Target, the RpiR-family phosphogluconate repressor HexR from Gammaproteobacteria: MNMLEKIQSRLEHLSKSERKVAEVILATPAQAIHSSIAALALEAGVSEPTVNRFCRSLETRGFPDFKLHLAQSLAHGTLYVNRQRR

Starting binder, a nanobody: QVQLVESGGGLVQAGGSLRLSCAASGSDGPILTWGWYRQAPGKQRELVAAITLSGKTYYADSVKGRFTLSRDNAKNTVYLQMNSLKPEDTAVYYCNVFSGGYYWGQGTQVTVSS

Backbone model:
């Protein structure tokens, strides 16, 4: 399960503040992989401890580890036009 | 299985305005984010604007103050109001959503003549 799928599957278990982090990451994923924890927290309107709790909720060891997994998922993700679903 | 239909592109003179629409259908779950990307010939696709389920917005620096993204949840549609258009805004504009994965529309051409 890649990081994007994991975020989706864990959404209902995240706190309201942790969902704000998830939503910002999913809306601006390229920016997120280059952000400091402080910048992401500010963008999401949450505290840095909230970002760390989000990362741990996704079974990562913290924000640097989360960013590595996210970057790997984005490198294997598709950014071209999707005309059809199976 | 999300299908996205963009509309509203076209040819406009510099300084003019256009409004793009993107309607989503076929979603089995919530749409968590909506975005507009653009790609000019020979360039990489870039994020122009995005809005989250909670209403947080993002705009690329090159469009801040000129473009406004809005969402109509009842119609499952987002709009990109593009004002003060410049020739460098010429591109194919793609709607994008995240709902269990990223889904893309087919794109709509925007051409801004000088």
């Amino acid at each position: 399960m890649n990081m994007l799928e994991k975020i989706q599957s864990r959404l209902e278990h995240l706190s309201k503040s942790e969902r704000k982090v998830a939503e910002v990451i999913l809306a601006t994923p390229a920016q997120a992989i280059h952000s400091s924890i402080a910048a992401l927290a500010l963008e999401a309107g949450v505290s840095e401890p909230t970002v760390n709790r989000f990362c741990r909720s996704l079974e990562t060891r913290g924000f640097p580890d989360f960013k590595l997994h996210l970057a790997q998922s984005l490198a294997h993700g598709t950014l071209y036009v999707n005309r059809q679903r199976r | 299985q999300v299908q996205l239909v963009e509309s509203g592109g076209g040819l406009v003179q510099a300084g003019g305005s256009l409004r793009l629409s993107c309607a989503a259908s076929g979603s089995d779950g919530p749409i968590l984010t909506w975005g507009w990307y653009r790609q000019a010939p020979g360039k990489q696709r870039e994020l122009v604007a995005a809005i989250t389920l909670s209403g947080k917005t993002y705009y690329a620096d090159s469009v801040k103050g000129r473009f406004t993204l809005s969402r109509d949840n009842a119609k499952n549609t987002v709009y990109l109001q593009m004002n003060s258009l410049k020739p460098e805004d010429t591109a194919v504009y793609y709607c994008n959503v995240f709902s269990g994965g990223y889904y893309w529309g087919q794109g709509t051409q925007v051409t801004v003549s000088s």

Residues are numbered sequentially along each chain, without antibody numbering. The site is mostly helical, with loop residues at its edge. The binder's CDR1 meets target L11, L26 and A27, its CDR2 meets target E23, A27, T28 and E43, and its CDR3 meets target L4, Q8 and L26. Binder framework residues L47 and W104 add contacts.

All structures, and all verdicts on whether binding rises, falls or holds, come from computation rather than measurement. Each round makes substitutions in the current lead, initially the starting binder, and is compared with it.

## Round 1

T52W + G100P scores far below the current lead. The variant cannot be placed reliably on the target. In the lead, T52 in CDR2 rests against target E23, and the backbone of G100 in CDR3 hydrogen-bonds to target Q8. Tryptophan may be too bulky, and proline restricts the backbone and removes its NH, so either could be responsible.

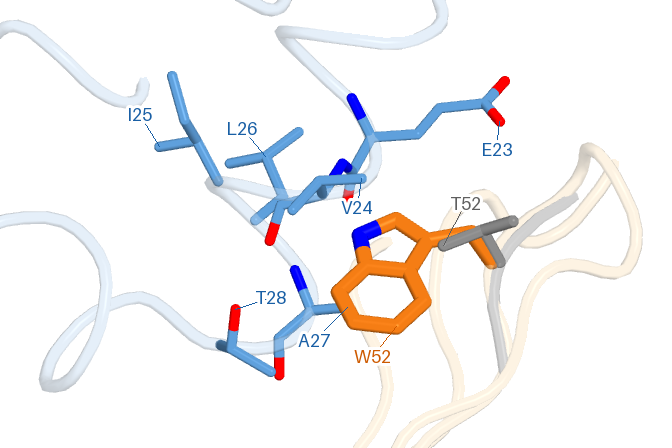
T52W overlaid on the earlier pose near target E23 and A27, with the old side chain gray, the new one orange and target residues blue. These views use one predicted model apiece and draw its polar contacts as dashes; the description keeps to bonds found in a majority of the models.

## Round 2

T33F + K56Y is strongly disfavored by the calculation. F33 in CDR1 still meets target L26 and A27, while Y56 in CDR2 trades a hydrogen bond to the target E43 backbone for packing against V24 and E43. The binder shifts, and its CDR3 loses contacts with target L4 and Q8. The added bulk may push it out of register.

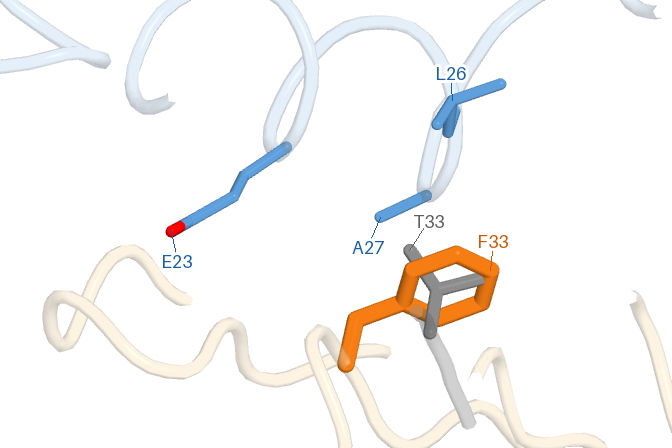
T33F with target E23, L26 and A27.

## Round 3

Y58I + Y102I comes out far behind in the prediction. No trustworthy binding geometry emerges. In the lead, Y58 in CDR2 lies against target T28, while Y102 in CDR3 touches target L4 and hydrogen-bonds to the L26 backbone. Isoleucine offers neither a flat ring nor a hydroxyl, though the two losses cannot be separated.

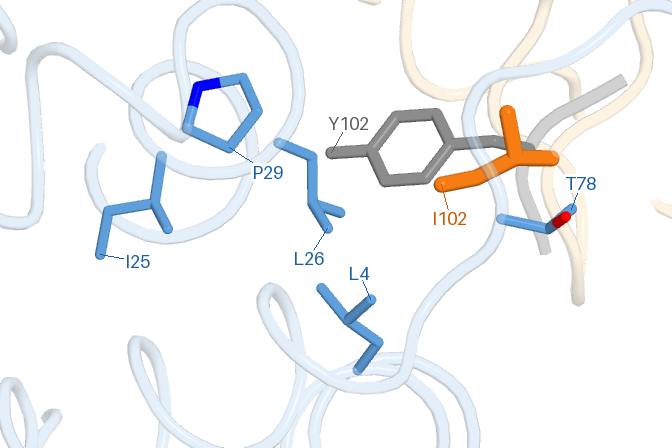
Y102I overlaid on the earlier pose, near target L4, L26 and P29.

## Round 4

L32V + T57L ranks about level with the current lead, which stays. In CDR1, V32 keeps the contact with target L11 and adds L26, so a smaller hydrophobic residue seems tolerated. Position 57 in CDR2 stays off the target, and binder W104 loses touch with target Y80.

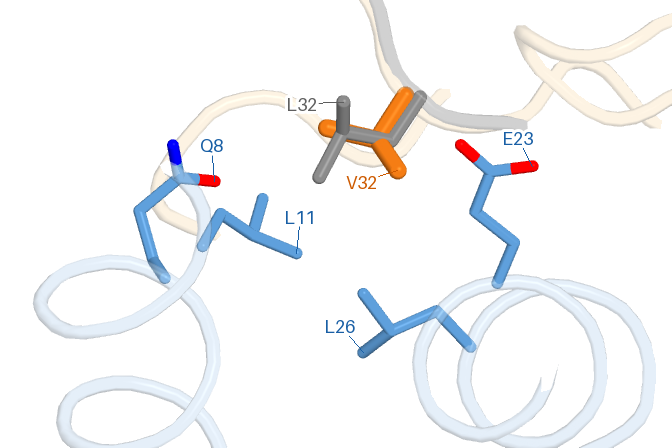
L32V with target Q8, L11 and L26.

## Round 5

Y103D scores far below the current lead. This CDR3 tyrosine only grazes target N82, and the aspartate makes no lasting contact, yet the binder shifts. So small a lost contact hardly explains the result. The ring may help support the binder's own loop.

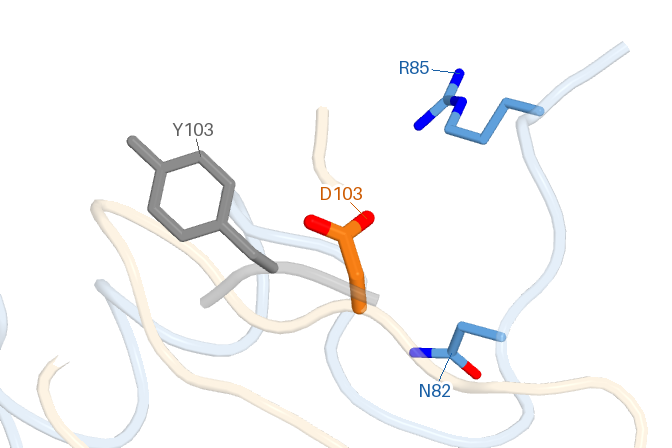
Y103D with target N82 and R85.

## Round 6

T33V is favored by the calculation and becomes the current lead. Like threonine, valine sits against target L26 and A27. It has nearly the same shape, with a methyl in place of the hydroxyl, which probably suits these nonpolar neighbors better.

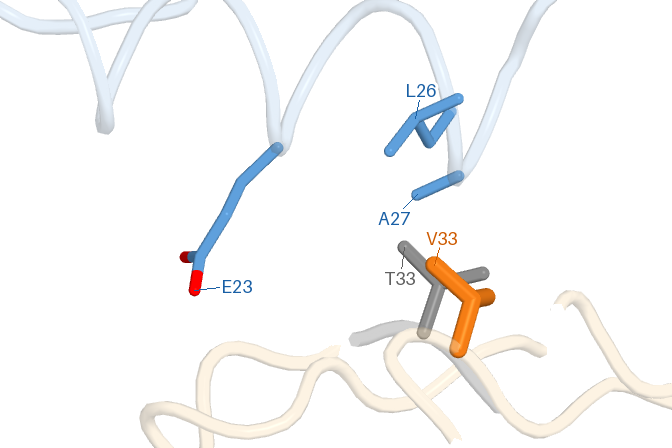
T33V with target E23, L26 and A27.

## Round 7

L32M ranks lower than the current lead, where L32 touches target Q8 and L11. Methionine keeps L11 and exchanges Q8 for L26. Valine had the same partners in round 4 without an evident penalty, so the contacts alone do not explain this. A branched, less flexible side chain may fit better.

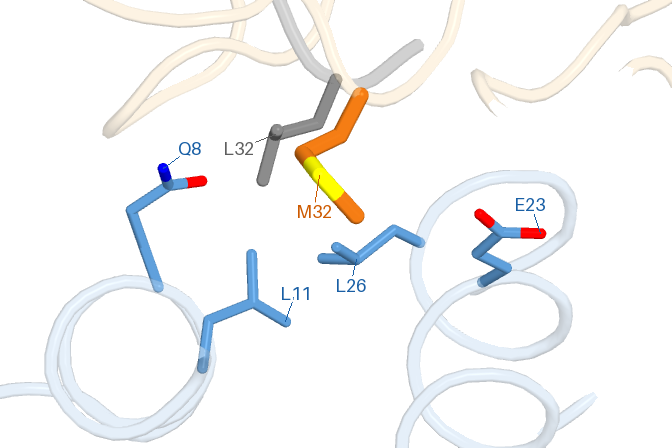
L32M with target Q8, L11 and L26.

## Round 8

T57I + S99A comes out behind in the prediction. Position 57 remains away from the target, and position 99 in CDR3 skims target Q8 as either serine or alanine. The contacts offer no explanation.

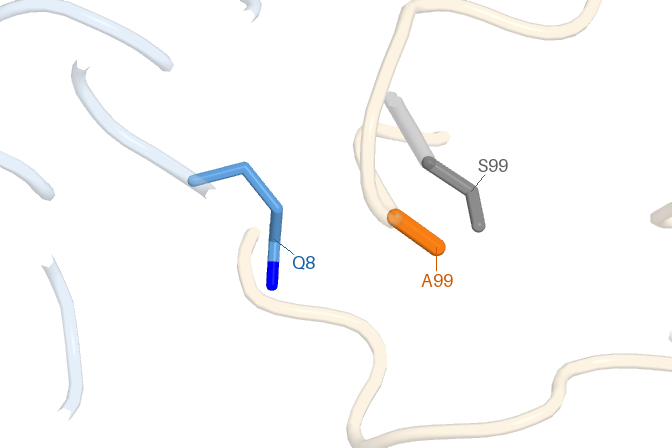
S99A with target Q8.

## Round 9

The calculation heavily disfavors Y102W + Y103H. In the current lead, Y102 nestles among target L4, P29, T78 and L79 and hydrogen-bonds to the L26 backbone. Tryptophan touches only L4 and L26 and loses that bond, while H103 gives up the faint contact with target N82. Tyrosine's shape and hydroxyl may both matter at 102, but the change at 103 could also contribute.

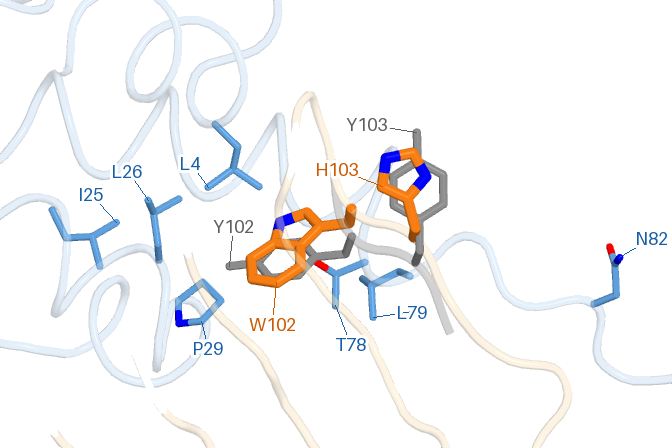
Y102W + Y103H with target L4, L26, P29, T78, L79 and N82.

## Round 10

V33I + Y102M ranks far lower than the current lead. The model finds no dependable pose. Isoleucine adds a carbon where valine already meets target L26 and A27, and methionine cannot reproduce the tyrosine's hydrogen bond to the target L26 backbone. Either could unsettle the interface.

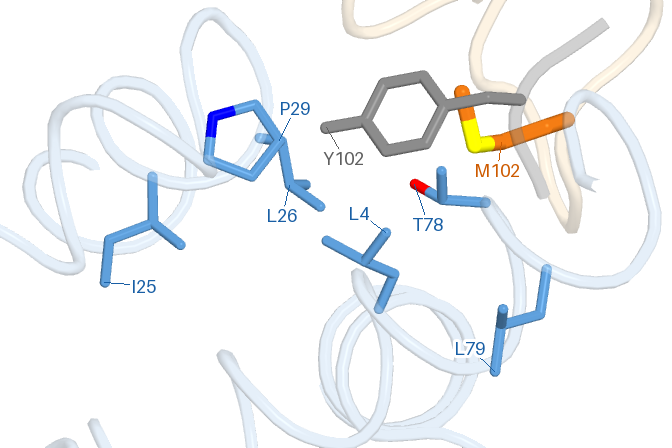
Y102M with target L4, L26, P29, T78 and L79.

## Round 11

T52V + Y102H falls far behind in the prediction. V52 touches target E23 and A27 but lacks the hydrogen bond that T52 makes to E23 in the current lead, and binder S54 loses its backbone bond to E23 too. H102 retains only target L4, perhaps being too short to reach the L26 backbone. Both CDR2 and CDR3 thus lose polar contacts.

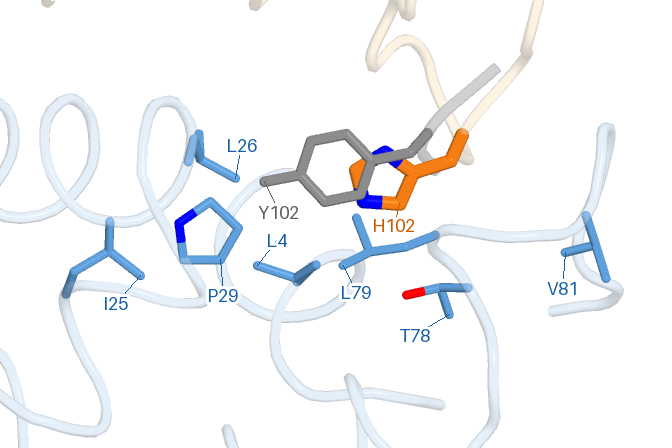
Y102H with target L4, L26, P29, T78 and L79.

## Round 12

L32H + T52R + K56Y scores far below the current lead. Its placement is too uncertain to read contacts from. Histidine brings polarity to a position beside target L11, and tyrosine removes a positive charge near target E43. Arginine could in principle pair with target E23, but may be too long for position 52.

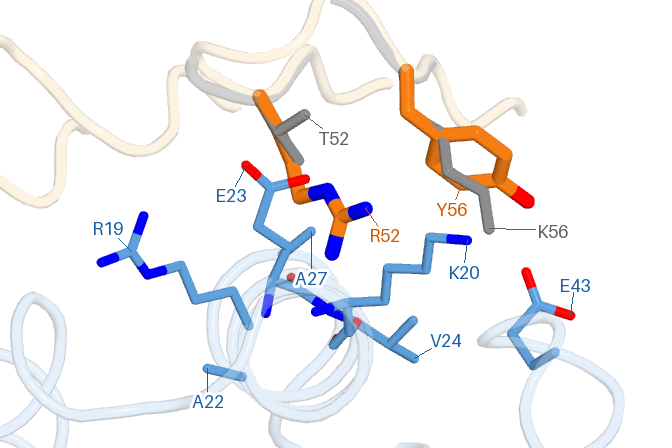
T52R + K56Y overlaid on the earlier pose, near target E23, V24 and E43.

## Round 13

P30L + L53V + S99A comes out about even in the prediction and is not carried forward. Before and after, positions 30 in CDR1 and 99 merely brush target Q8, and 53 in CDR2 brushes target E23. Such peripheral contacts may explain the tolerance, although binder S54 loses its backbone bond to E23.

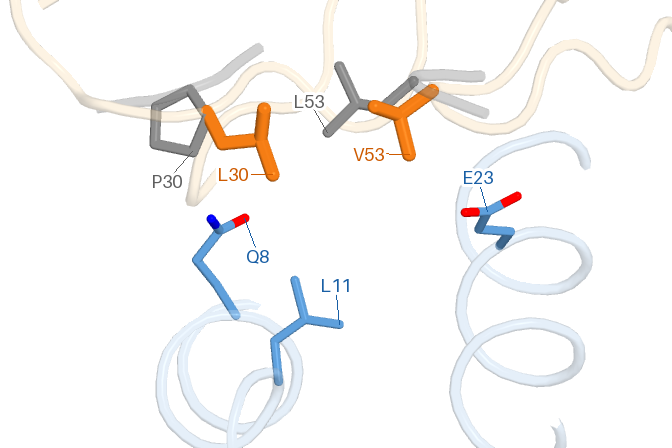
P30L + L53V with target Q8, L11 and E23.

## Round 14

G29L + Y58F scores above the current lead and replaces it. In CDR1, L29 reaches target Q8, which glycine did not engage. F58 covers the same target residues as Y58 does in the outgoing lead, V24, A27, T28 and E43, suggesting that the hydroxyl is dispensable. Binder L32 also gains target L26, and binder K56 gains packing with target V24 and E43. Neither substitution can be credited alone.

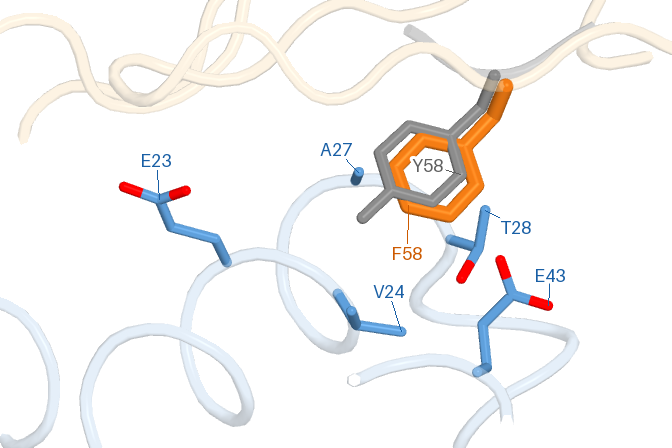
Y58F with target V24, A27, T28 and E43.

## Round 15

A50M + F58V + Y103S is strongly disfavored by the calculation. M50 in CDR2 makes fuller contact with target A27, but V58 loses target V24 and A27 and scarcely reaches T28 and E43. Binder K56 also loses a salt bridge to target E43, while position 103 stays off the target. Removing the ring at 58 is a plausible cause, though not an isolated one.

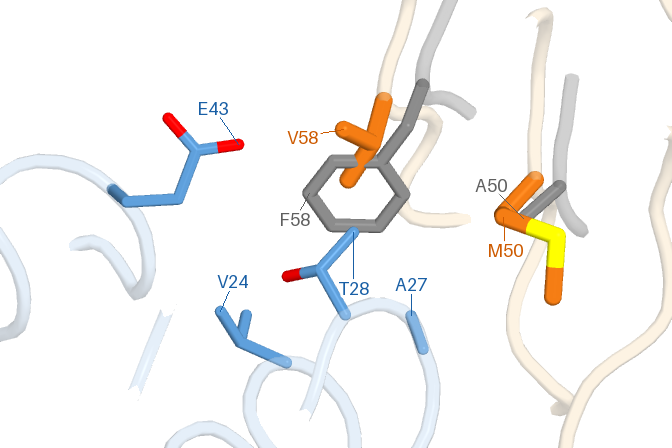
F58V + A50M with target V24, A27, T28 and E43.

## Round 16

A50N + F98L ranks far lower than the current lead. No convincing complex is predicted. In the lead, F98 in CDR3 spans target L4, Q8 and L26, which leucine may be too small to do. Asparagine also puts a polar amide beside the methyl of target A27.

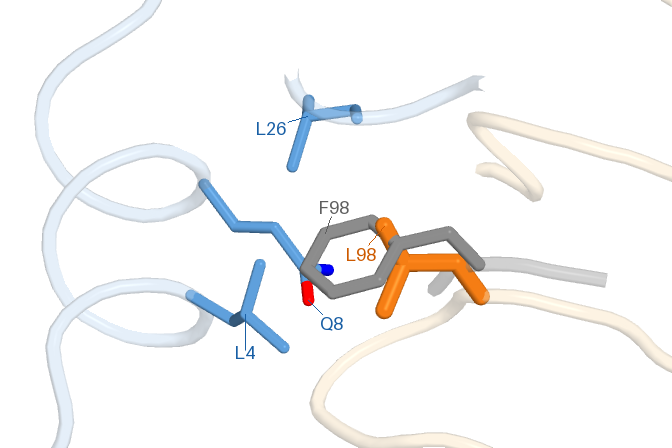
F98L with target L4, Q8 and L26.

## Round 17

T52V + L53R + G101R comes out ahead in the prediction and becomes the current lead. R53 replaces a glancing contact with target E23 by a salt bridge to target E12. V52 stays against E23 without the hydrogen bond, and R101 in CDR3, like the glycine, has no stable partner on the target. Binder K56 loses its packing with target V24 and E43 and its salt bridge to E43.

The new charge pair is the likeliest source of the gain, but is not tested alone. Since T52V is tolerated here, Y102H becomes the stronger suspect in round 11.

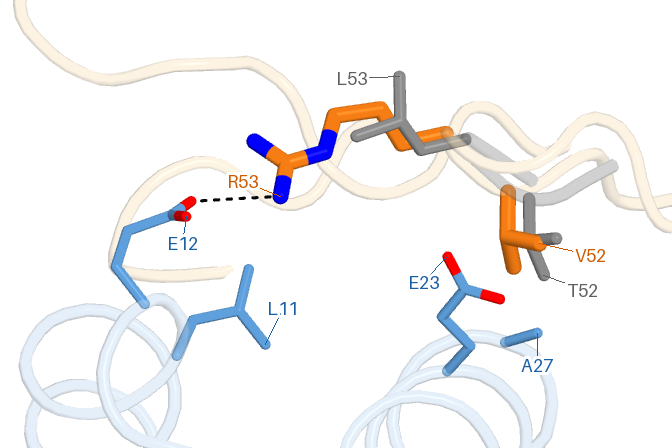
T52V + L53R with target L11, E12, E23 and A27.

## Round 18

F58D scores far below the current lead. The ring's contacts with target V24, A27, T28 and E43 disappear, and a carboxylate lands near the negatively charged E43. Lost packing and repulsion probably both contribute.

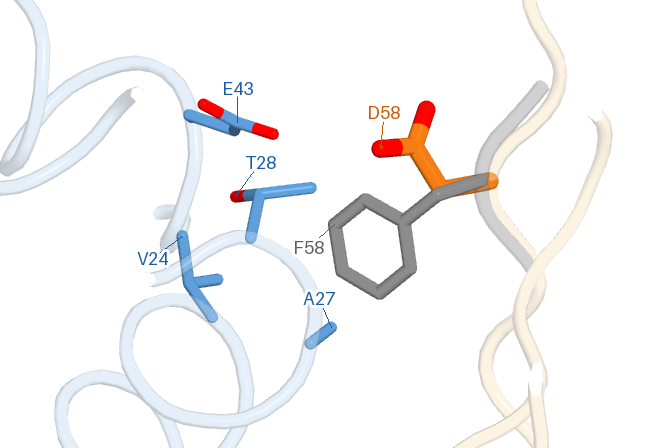
F58D with target V24, A27, T28 and E43.

## Round 19

With L29Q + V52N + S99N, the variant comes out far behind in the prediction. It has no reliable pose. Amides replace L29 against target Q8, V52 against target E23, and S99 at the fringe of Q8. They may be costly to bury without well-placed partners, but their separate effects are unknown.

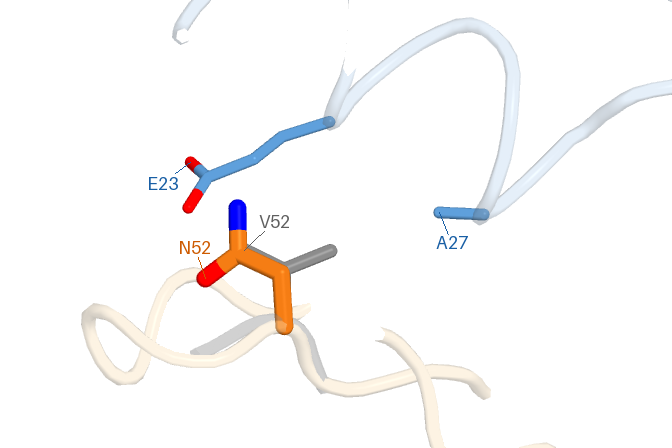
V52N overlaid on the earlier pose, near target E23 and A27.

## What the target wants

The best design is the lead from round 17, carrying G29L + T33V + T52V + L53R + Y58F + G101R. It ranks far higher than the starting binder, and its interface is predicted with confidence.

Final binder: QVQLVESGGGLVQAGGSLRLSCAASGSDLPILVWGWYRQAPGKQRELVAAIVRSGKTFYADSVKGRFTLSRDNAKNTVYLQMNSLKPEDTAVYYCNVFSGRYYWGQGTQVTVSS

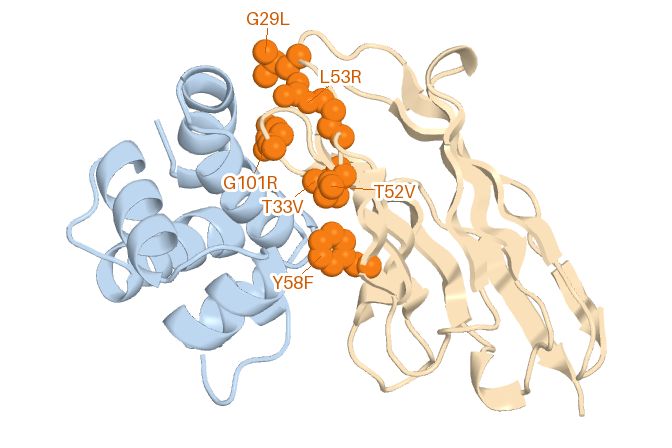
The whole final complex, with the target pale blue, the binder pale orange and side chains that differ from the start as orange spheres.

The predictions favor a closely fitted nonpolar core around target L26 and A27, with valine at binder position 33 and a branched hydrophobic residue at 32 reaching target L11. They favor aromatic rings around that core: F58 over target V24, A27, T28 and E43, F98 across target L4, Q8 and L26, and Y102 against target L4, P29 and L74, hydrogen-bonded to the L26 backbone. The evidence for F98 and Y102 comes only from combined substitutions.

At the rim, the best model pairs binder R53 with target E12, and binder S54 hydrogen-bonds to target E23 beside a small branched residue at 52. Target Q8 is held by binder L29 and the backbones of P30 and G100.

The calculations argue against aspartate at binder positions 58 or 103 and methionine at 32. Less certainly, they discourage extra bulk at 33 or 52, loss of the rings at 58 and 98, and any of the tested replacements for Y102.